Biochemist: This site on a BolA family transcriptional regulator mixes exposed backbone and nonpolar patches with charged side chains. How does a binder cover such a surface while making up for the water that the polar groups lose?

The target's sequence is: MNKKELLKEMEDALSEMGIQVKYETITGDGGYCKYKDKECIILNRVLPMSARVSALKSILKDLLSKREDVFIKPVVRDSIYGDENDQNSQ

The starting minibinder, 88 residues long, is: NEEEEEEEEVKDLEVTFIPKNPEEMISFFRSLVKKFDEKELALFILKVFKDYGDQLSKEQMLEFLEIFVKNTGNKERAIRVARLGLRN

Co-folded model of the target and the binder:
């Protein structure tokens, strides 16, 4: 799966969790904030695709460590936890 | 009282910064002012000062408070949550 498709799948997964990903003018890559039923992710609108994916992976990894009953597609789950066998993929 | 209420309610706030440094935290906070209400913004300041106060300069702390007061008008609340956050 290419990074564009993975990014869309990650954003879709977050949307199904009720979390909007918004792109804004900020410094840095972004962040996540939640208070009760309000949740949002804000990413720097000029981030390249790889940095967007990396930022969302970090946020999703943290969220999944705290929420055990959330369904996430296998492709997204595999991307978040990585493939420790990247060297073998050749 | 208000201090005890805020100290309890901040436990419901979750924040993640990428990266975790003061300038990025201030920028992220600025992006929240149109999305979060006065109470939520106050709790944000309380959490940041509590978790990262040792890493913030005086100017950076003032910048958080100035953004808050500019958007809410509530100087008294700004002072209270800053004091609570820096009380270790």
């Amino acid at each position: 799966m290419n990074k564009k498709e993975l990014l869309k799948e990650m954003e879709d997964a977050l949307s199904e969790m009720g979390i909007q990903v918004k792109y804004e003018t900020i410094t840095g890559d972004g962040g996540y904030c939640k208070y009760k039923d309000k949740e949002c992710i804000i990413l720097n609108r000029v981030l390249p695709m790889s940095a967007r994916v990396s930022a969302l992976k970090s946020i999703l990894k943290d969220l999944l460590s705290k929420r055990e009953d959330v369904f996430i597609k296998p492709v997204v789950r595999d991307s978040i936890y990585g493939d420790e066998n990247d060297q073998n993929s050749q | 009282n208000e201090e005890e209420e805020e100290e309890e309610e901040v436990k419901d706030l979750e924040v993640t910064f990428i990266p975790k440094n003061p300038e990025e935290m201030i920028s992220f906070f600025r992006s929240l002012v149109k999305k979060f209400d006065e109470k939520e913004l106050a709790l944000f300041i309380l959490k940041v000062f509590k978790d990262y106060g040792d890493q913030l300069s005086k100017e950076q702390m003032l910048e958080f408070l100035e953004i808050f007061v500019k958007n809410t008008g509530n100087k008294e609340r700004a002072i209270r949550v800053a004091r609570l956050g820096l009380r270790n």

Structural biologist: Every structure and binding effect here is computed, not measured. Each mutant is compared with the template, the best design so far, and all substitutions are in the binder.

Biochemist: Rate p.Leu32Ser/p.Glu40Asp as positive, negative or null for affinity.

Structural biologist: Strongly negative, by prediction. In the template, Leu32 rests against target Cys33, while Glu40 touches target Tyr35 and forms a salt bridge with target Lys38. The mutant cannot be placed reliably. Lost nonpolar surface or the shorter acid could be responsible.

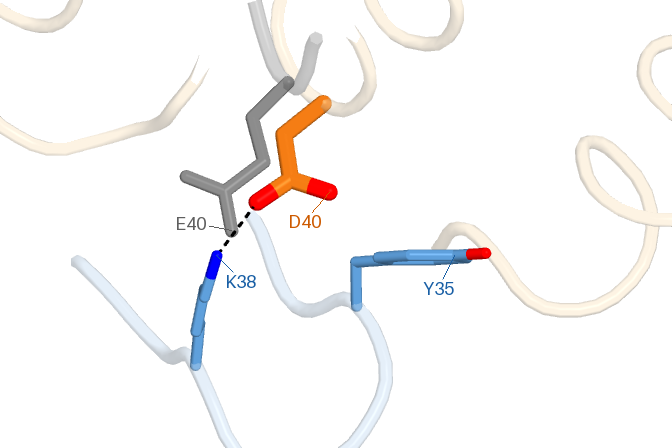
Binder p.Glu40Asp, with the old side chain gray, the new one orange, and target Tyr35 and Lys38 blue. Only one of the repeated predictions is pictured each time, with dashes for its possible hydrogen bonds; the text counts only contacts that most of the models share.

Biochemist: True or false: p.Phe28Trp would boost affinity.

Structural biologist: False; predicted affinity goes down. Phe28, in the binder's second helix, lies against target Gly31, Tyr32, Cys33 and Ile42. Tryptophan keeps these, adds target Gly30 and hydrogen-bonds to the Ile42 backbone. The contacts don't explain the loss, though the larger ring may fit less comfortably.

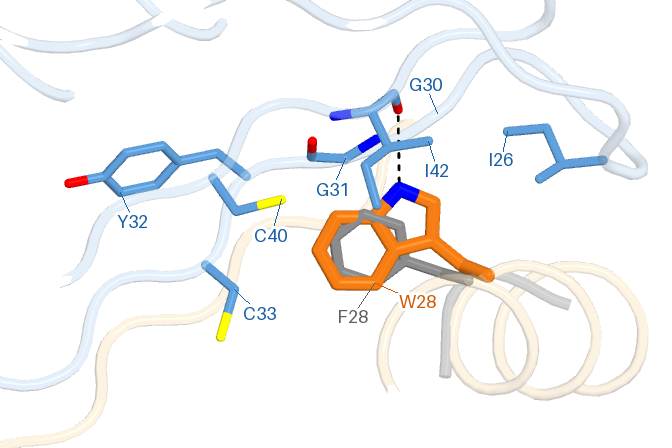
Binder p.Phe28Trp beside target Gly30, Gly31, Tyr32, Cys33 and Ile42.

Biochemist: How would p.Leu13Thr/p.Glu23Asn change engagement with the target?

Structural biologist: It weakens modelled engagement. Binder loop residue Leu13 leans on target Tyr35, which threonine hardly reaches, and binder position 23 loses a faint contact with target Thr27. Reduced cover for the tyrosine is a plausible cause, but neither substitution appears alone.

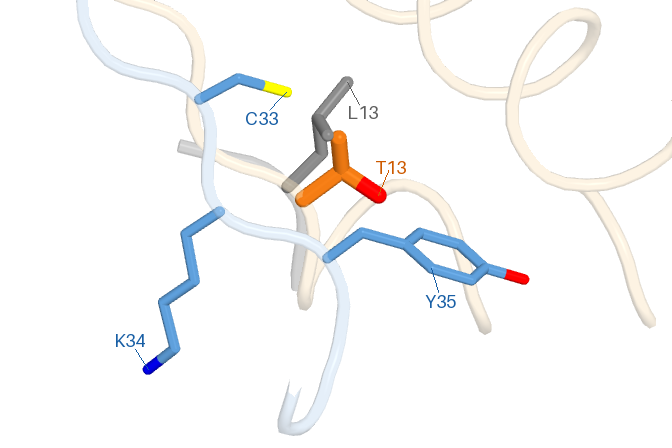
Binder p.Leu13Thr near target Cys33, Lys34 and Tyr35.

Biochemist: Is p.Leu32Met/p.Phe36Leu positive, negative or null?

Structural biologist: Null, the predictions suggest. Methionine keeps target Cys33 and extends to Cys40. Binder Phe36 touches target Cys33, Lys38 and Cys40, whereas leucine only grazes Lys38. One substitution may compensate for the other.

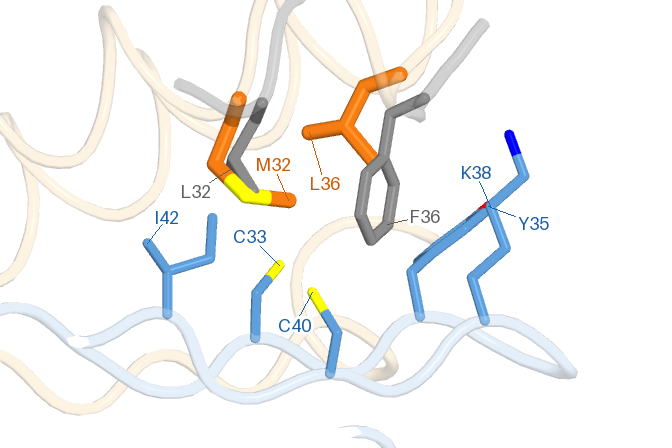
Binder p.Leu32Met/p.Phe36Leu with target Cys33, Lys38 and Cys40.

Biochemist: True or false: p.Glu14Met/p.Glu23Ala would raise affinity.

Structural biologist: False; computed affinity stays level. Position 14, on the binder's strand, keeps its backbone hydrogen bond to target Lys34, and methionine reaches target Tyr32, Asp62, Leu63 and Lys66. Binder position 23 remains marginal. The backbone pairing may matter more than the side chain.

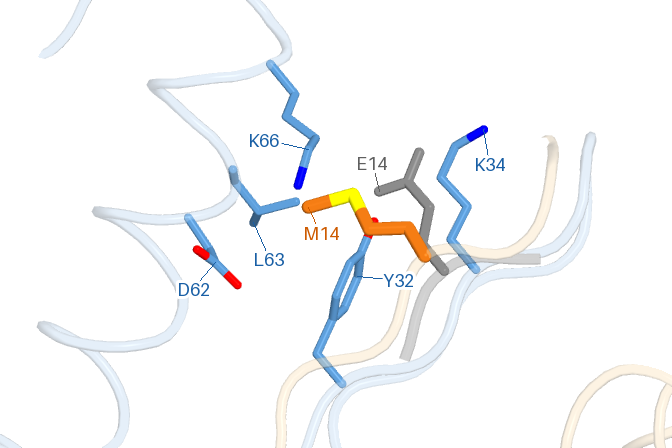
Binder p.Glu14Met among target Tyr32, Lys34, Asp62, Leu63 and Lys66.

Biochemist: What would p.Asp12Ala/p.Phe36Trp do to engagement?

Structural biologist: It is predicted to weaken it. Alanine keeps target Tyr35 but loses Lys36. Tryptophan stays on target Cys33 while trading Lys38 and Cys40 for Tyr35. The bulkier ring may sit poorly here, although both substitutions could contribute.

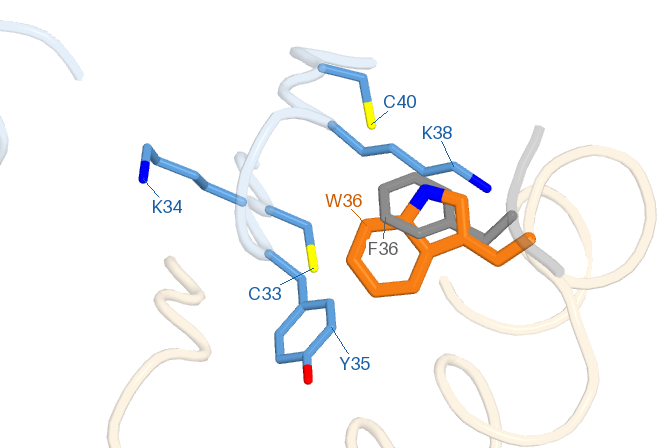
Binder p.Phe36Trp with target Cys33, Tyr35, Lys38 and Cys40.

Biochemist: How do you rate p.Lys35Ile for affinity?

Structural biologist: Null, as modelled. In the binder's second helix, isoleucine gives up lysine's salt bridge to target Glu24, retains contact with target Lys22 and Ile42, and gains a backbone hydrogen bond to target Lys38. That salt bridge appears replaceable.

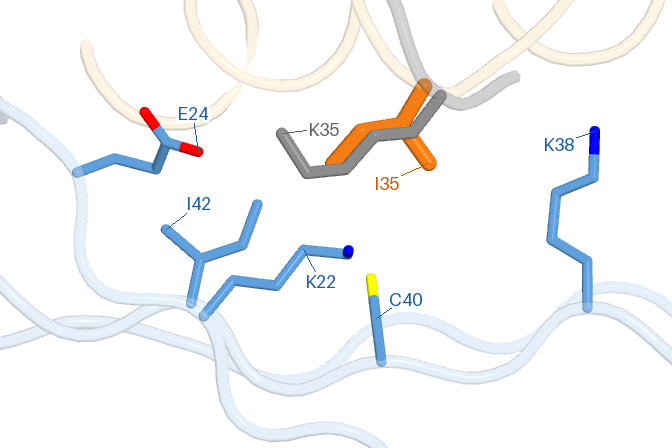
Binder p.Lys35Ile near target Lys22, Glu24, Lys38 and Ile42.

Biochemist: True or false: p.Lys70Glu would improve affinity.

Structural biologist: False; expected affinity is unchanged. This position in the binder's fourth helix makes no lasting target contact with either charge.

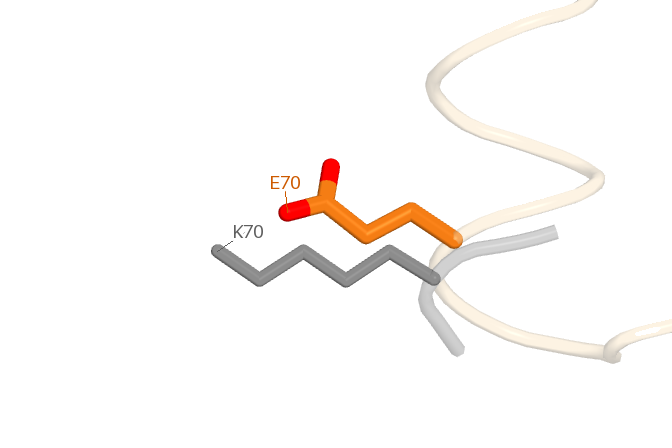
Binder p.Lys70Glu, with no target residue close enough to draw.

Biochemist: How would p.Arg87Lys affect engagement?

Structural biologist: It leaves predicted engagement as it is. Neither side chain, in the binder's fifth helix, holds onto the target. The starting design is still the template.

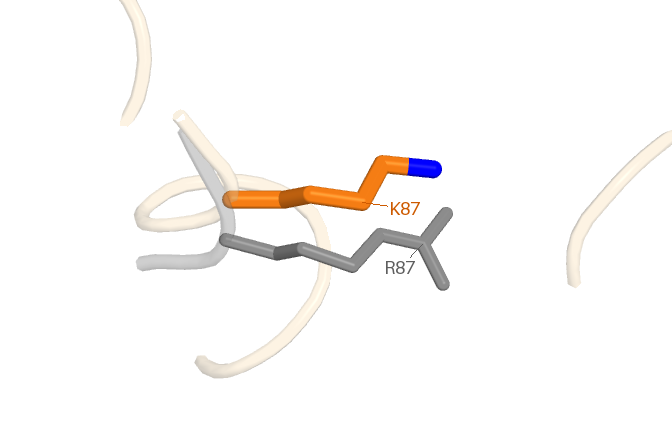
Binder p.Arg87Lys, with no target residue within drawing range.

Biochemist: Positive, negative or null for p.Ile18Val/p.Ser31Glu?

Structural biologist: Positive, by prediction, and this mutant becomes the template. In the loop after the binder's strand, valine preserves backbone hydrogen bonds to target Asp29 and Gly30 and contact with Ala55, while easing off Ile59. Glutamate keeps serine's contact with target Ile42 and adds target Glu24, despite their like charges. Binder Lys35 also gains target Cys40. The contacts offer no clear explanation, and neither substitution can take the credit alone.

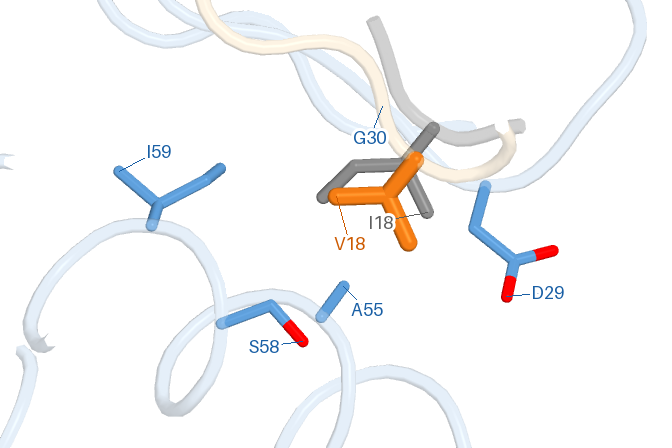
Binder p.Ile18Val beside target Asp29, Gly30, Ala55 and Ile59.

Biochemist: True or false: p.Val18Pro would boost affinity.

Structural biologist: False; modelled affinity falls. Proline touches target Ala55, Ser58 and Ile59, but the backbone hydrogen bonds to target Asp29 and Gly30 disappear. Proline lacks an amide hydrogen and restricts the backbone, which probably disrupts that pairing.

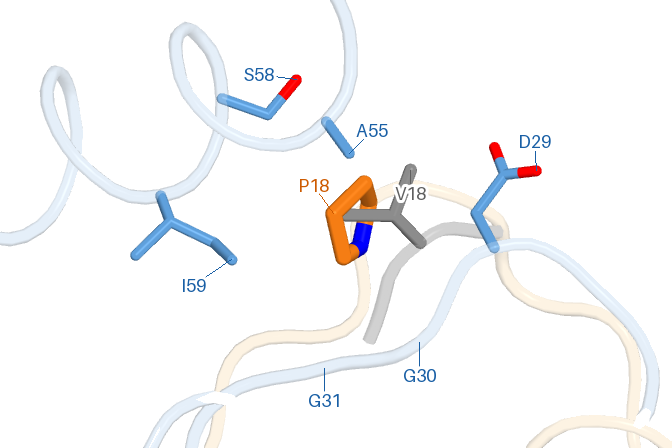
Binder p.Val18Pro with target Asp29, Gly30, Ala55, Ser58 and Ile59.

Biochemist: How would p.Pro19Lys change engagement?

Structural biologist: It strengthens predicted engagement, so Lys19 joins Val18 and Glu31 in the template. The loop proline only skims target Gly28 and Asp29, whereas lysine lies against Asp29 and forms a salt bridge. That charge pairing plausibly outweighs the loss of binder Val18's backbone bond to the same aspartate.

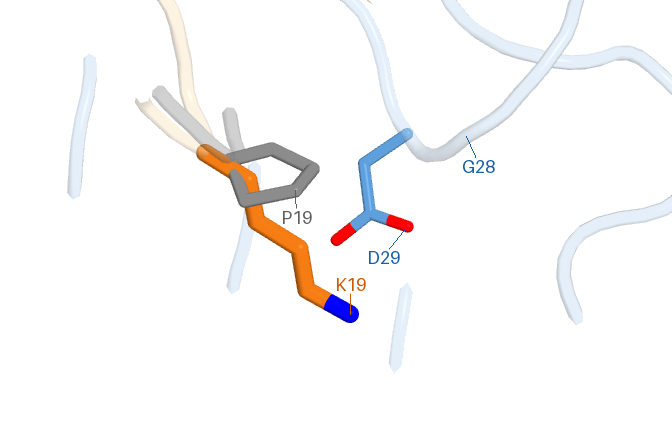
Binder p.Pro19Lys next to target Gly28 and Asp29.

Biochemist: Rate p.Phe28Tyr for affinity.

Structural biologist: Null, as computed. The ring stays against target Gly31, Tyr32, Cys33 and Ile42, loses Gly30, and adds hydrogen bonds to the target backbone at Cys33 and Cys40. These may merely repay the cost of removing water from the hydroxyl.

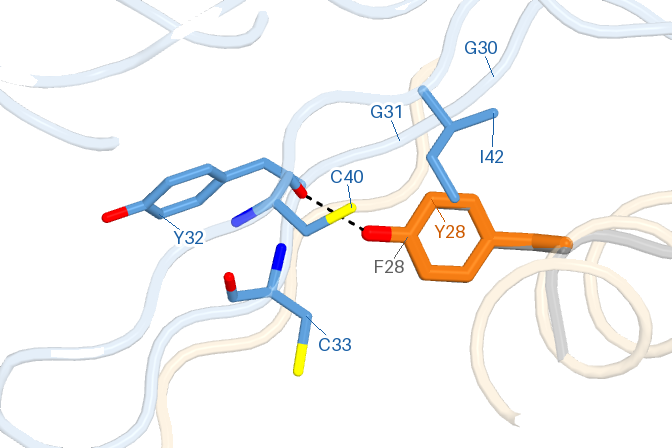
Binder p.Phe28Tyr among target Gly31, Tyr32, Cys33, Cys40 and Ile42.

Biochemist: True or false: p.Thr16Ile would increase affinity.

Structural biologist: False; predicted affinity holds steady. The binder's strand keeps its backbone bond to target Tyr32. Isoleucine sacrifices threonine's hydrogen bond to target Asp62 but reaches Ile59 and Leu63 on the same helix, apparently an even exchange.

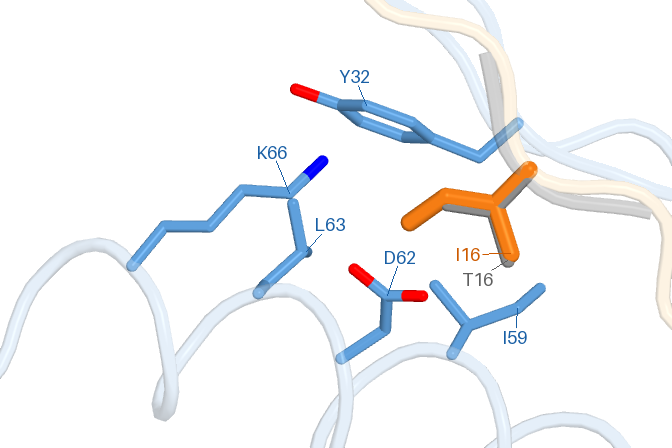
Binder p.Thr16Ile near target Tyr32, Ile59, Asp62 and Leu63.

Biochemist: What would p.Asp12Gly do to engagement?

Structural biologist: It leaves modelled engagement about the same. Asp12, in the binder's first helix, rests on target Tyr35 and Lys36, which glycine scarcely touches. This side chain seems dispensable, pointing toward Trp36 as the likelier problem in p.Asp12Ala/p.Phe36Trp.

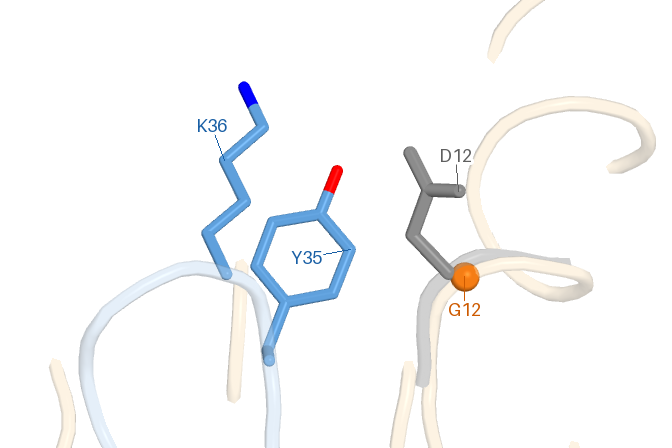
Binder p.Asp12Gly beside target Tyr35 and Lys36.

Biochemist: Is p.Leu13Ile/p.Glu24Trp positive, negative or null?

Structural biologist: Null is the prediction. Isoleucine keeps target Tyr35 and adds Cys33. Tryptophan lies on target Thr27 and Gly28, as binder Glu24 does, but loses both a hydrogen bond to target Asp29's backbone and the close approach of like charges there. Those effects may cancel.

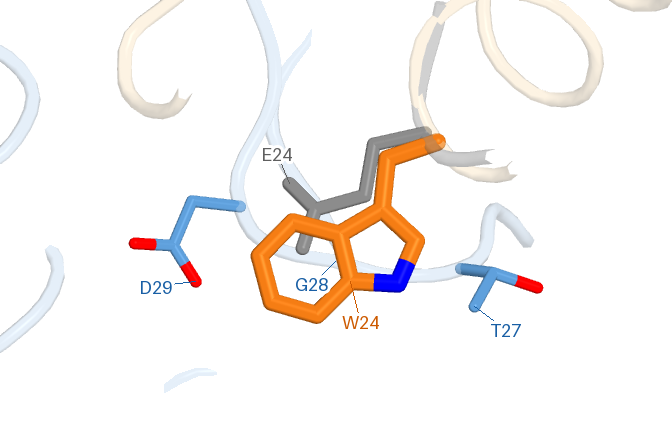
Binder p.Glu24Trp with target Thr27, Gly28 and Asp29.

Biochemist: True or false: p.Glu24Ile/p.Glu31Phe would raise affinity.

Structural biologist: False; computed affinity drops sharply. Isoleucine retains only target Gly28, and phenylalanine keeps target Glu24 and Ile42 but loses Ile26. Binder Leu32, Lys35 and Phe36 also lose target Cys33, Lys22 and Cys40, respectively. The binder's second helix may sit less well, through either substitution or both.

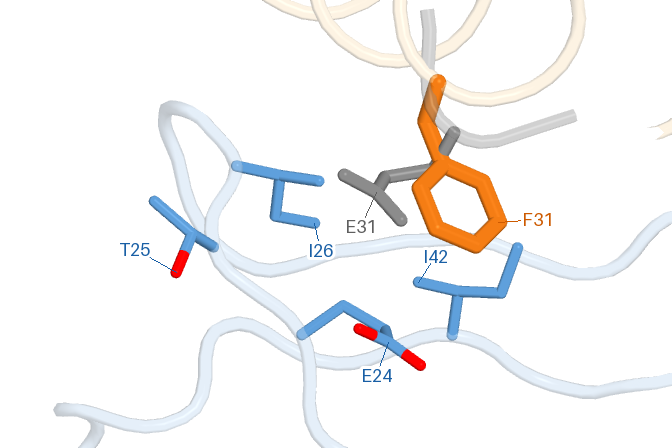
Binder p.Glu31Phe near target Glu24, Thr25, Ile26 and Ile42.

Biochemist: How would p.Glu24Tyr/p.Phe28Gln alter engagement?

Structural biologist: It is expected to weaken it. Tyrosine keeps target Thr27 and Gly28 without the bond to Asp29. Glutamine touches only target Gly31, where phenylalanine spans Gly30 through Cys33 and Ile42. Since an aromatic residue at binder position 24 is tolerated in another mutant, losing Phe28 is the likelier cause.

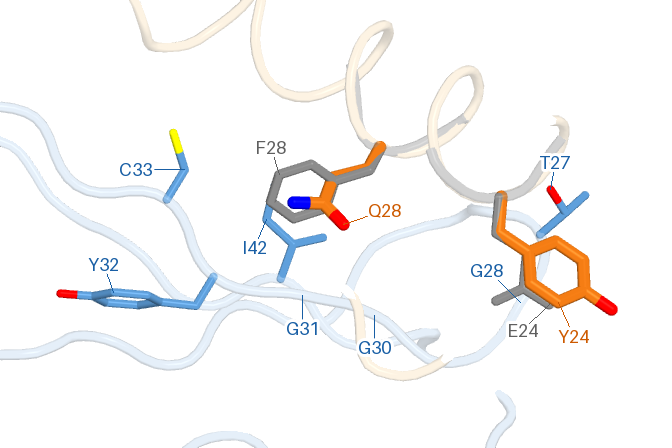
Binder p.Glu24Tyr/p.Phe28Gln with target Thr27, Gly28, Gly31, Tyr32, Cys33 and Ile42.

Biochemist: How do you rate p.Asp12Glu/p.Val18Phe?

Structural biologist: Negative, by prediction. Glutamate loses target Lys36. Phenylalanine keeps valine's contacts and adds target Gly31, Ile41 and Leu43, but binder Thr16 lets go of target Asp62, and binder Glu24 loses its bond to target Asp29. The ring may displace its neighbours, though its effect isn't isolated.

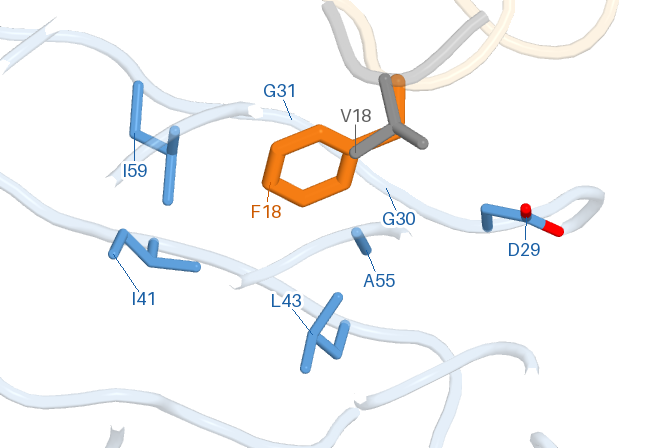
Binder p.Val18Phe among target Asp29, Gly30, Gly31, Ile41, Leu43, Ala55 and Ile59.

Biochemist: Which design comes out best overall?

Structural biologist: The one carrying p.Ile18Val/p.Pro19Lys/p.Ser31Glu. It is predicted to be far better than the starting design, and its interface is modelled with confidence.

Its sequence is: NEEEEEEEEVKDLEVTFVKKNPEEMISFFRELVKKFDEKELALFILKVFKDYGDQLSKEQMLEFLEIFVKNTGNKERAIRVARLGLRN

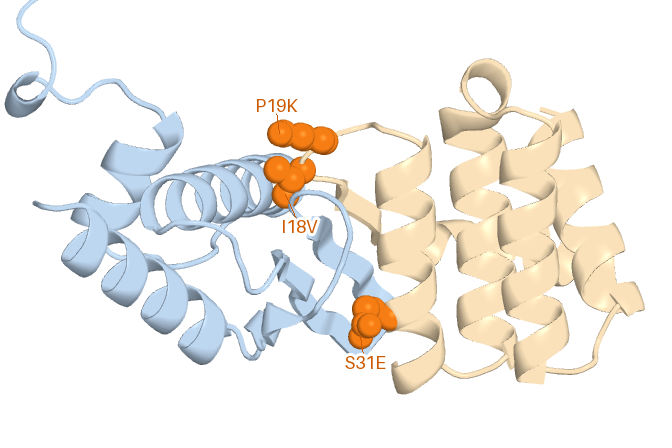
The whole complex, with the target pale blue, the binder pale orange, and the side chains of p.Ile18Val/p.Pro19Lys/p.Ser31Glu as orange spheres.

Biochemist: So what does this target want from a binder?

Structural biologist: The predictions favor backbone pairing from binder positions 14, 16 and 18 to target Lys34, Tyr32 and Gly30, with some freedom of side chain at the first two. They favor lysine at binder position 19 facing target Asp29, and a compact valine at 18 together with glutamate at 31, a benefit seen only as a pair.

For the nonpolar patch around target Cys33, Tyr35 and Ile42, they favor phenylalanine or tyrosine at binder position 28, leucine or isoleucine at 13, and hydrophobic residues at 32 and 36. Binder Leu43 and Phe44 complete that surface but are never varied, and binder Glu40 pairs with target Lys38 alongside it.

They disfavor proline at binder position 18 and tryptophan at 28. With less certainty, because the evidence comes from double mutants, they also disfavor Thr13, Phe18, Gln28 and Trp36 in the binder. The largest predicted losses come from Ser32 with Asp40 and from Ile24 with Phe31. Overall, they favor side chains that fit while preserving the backbone pairing, since extra bulk often adds contacts without improving predicted binding.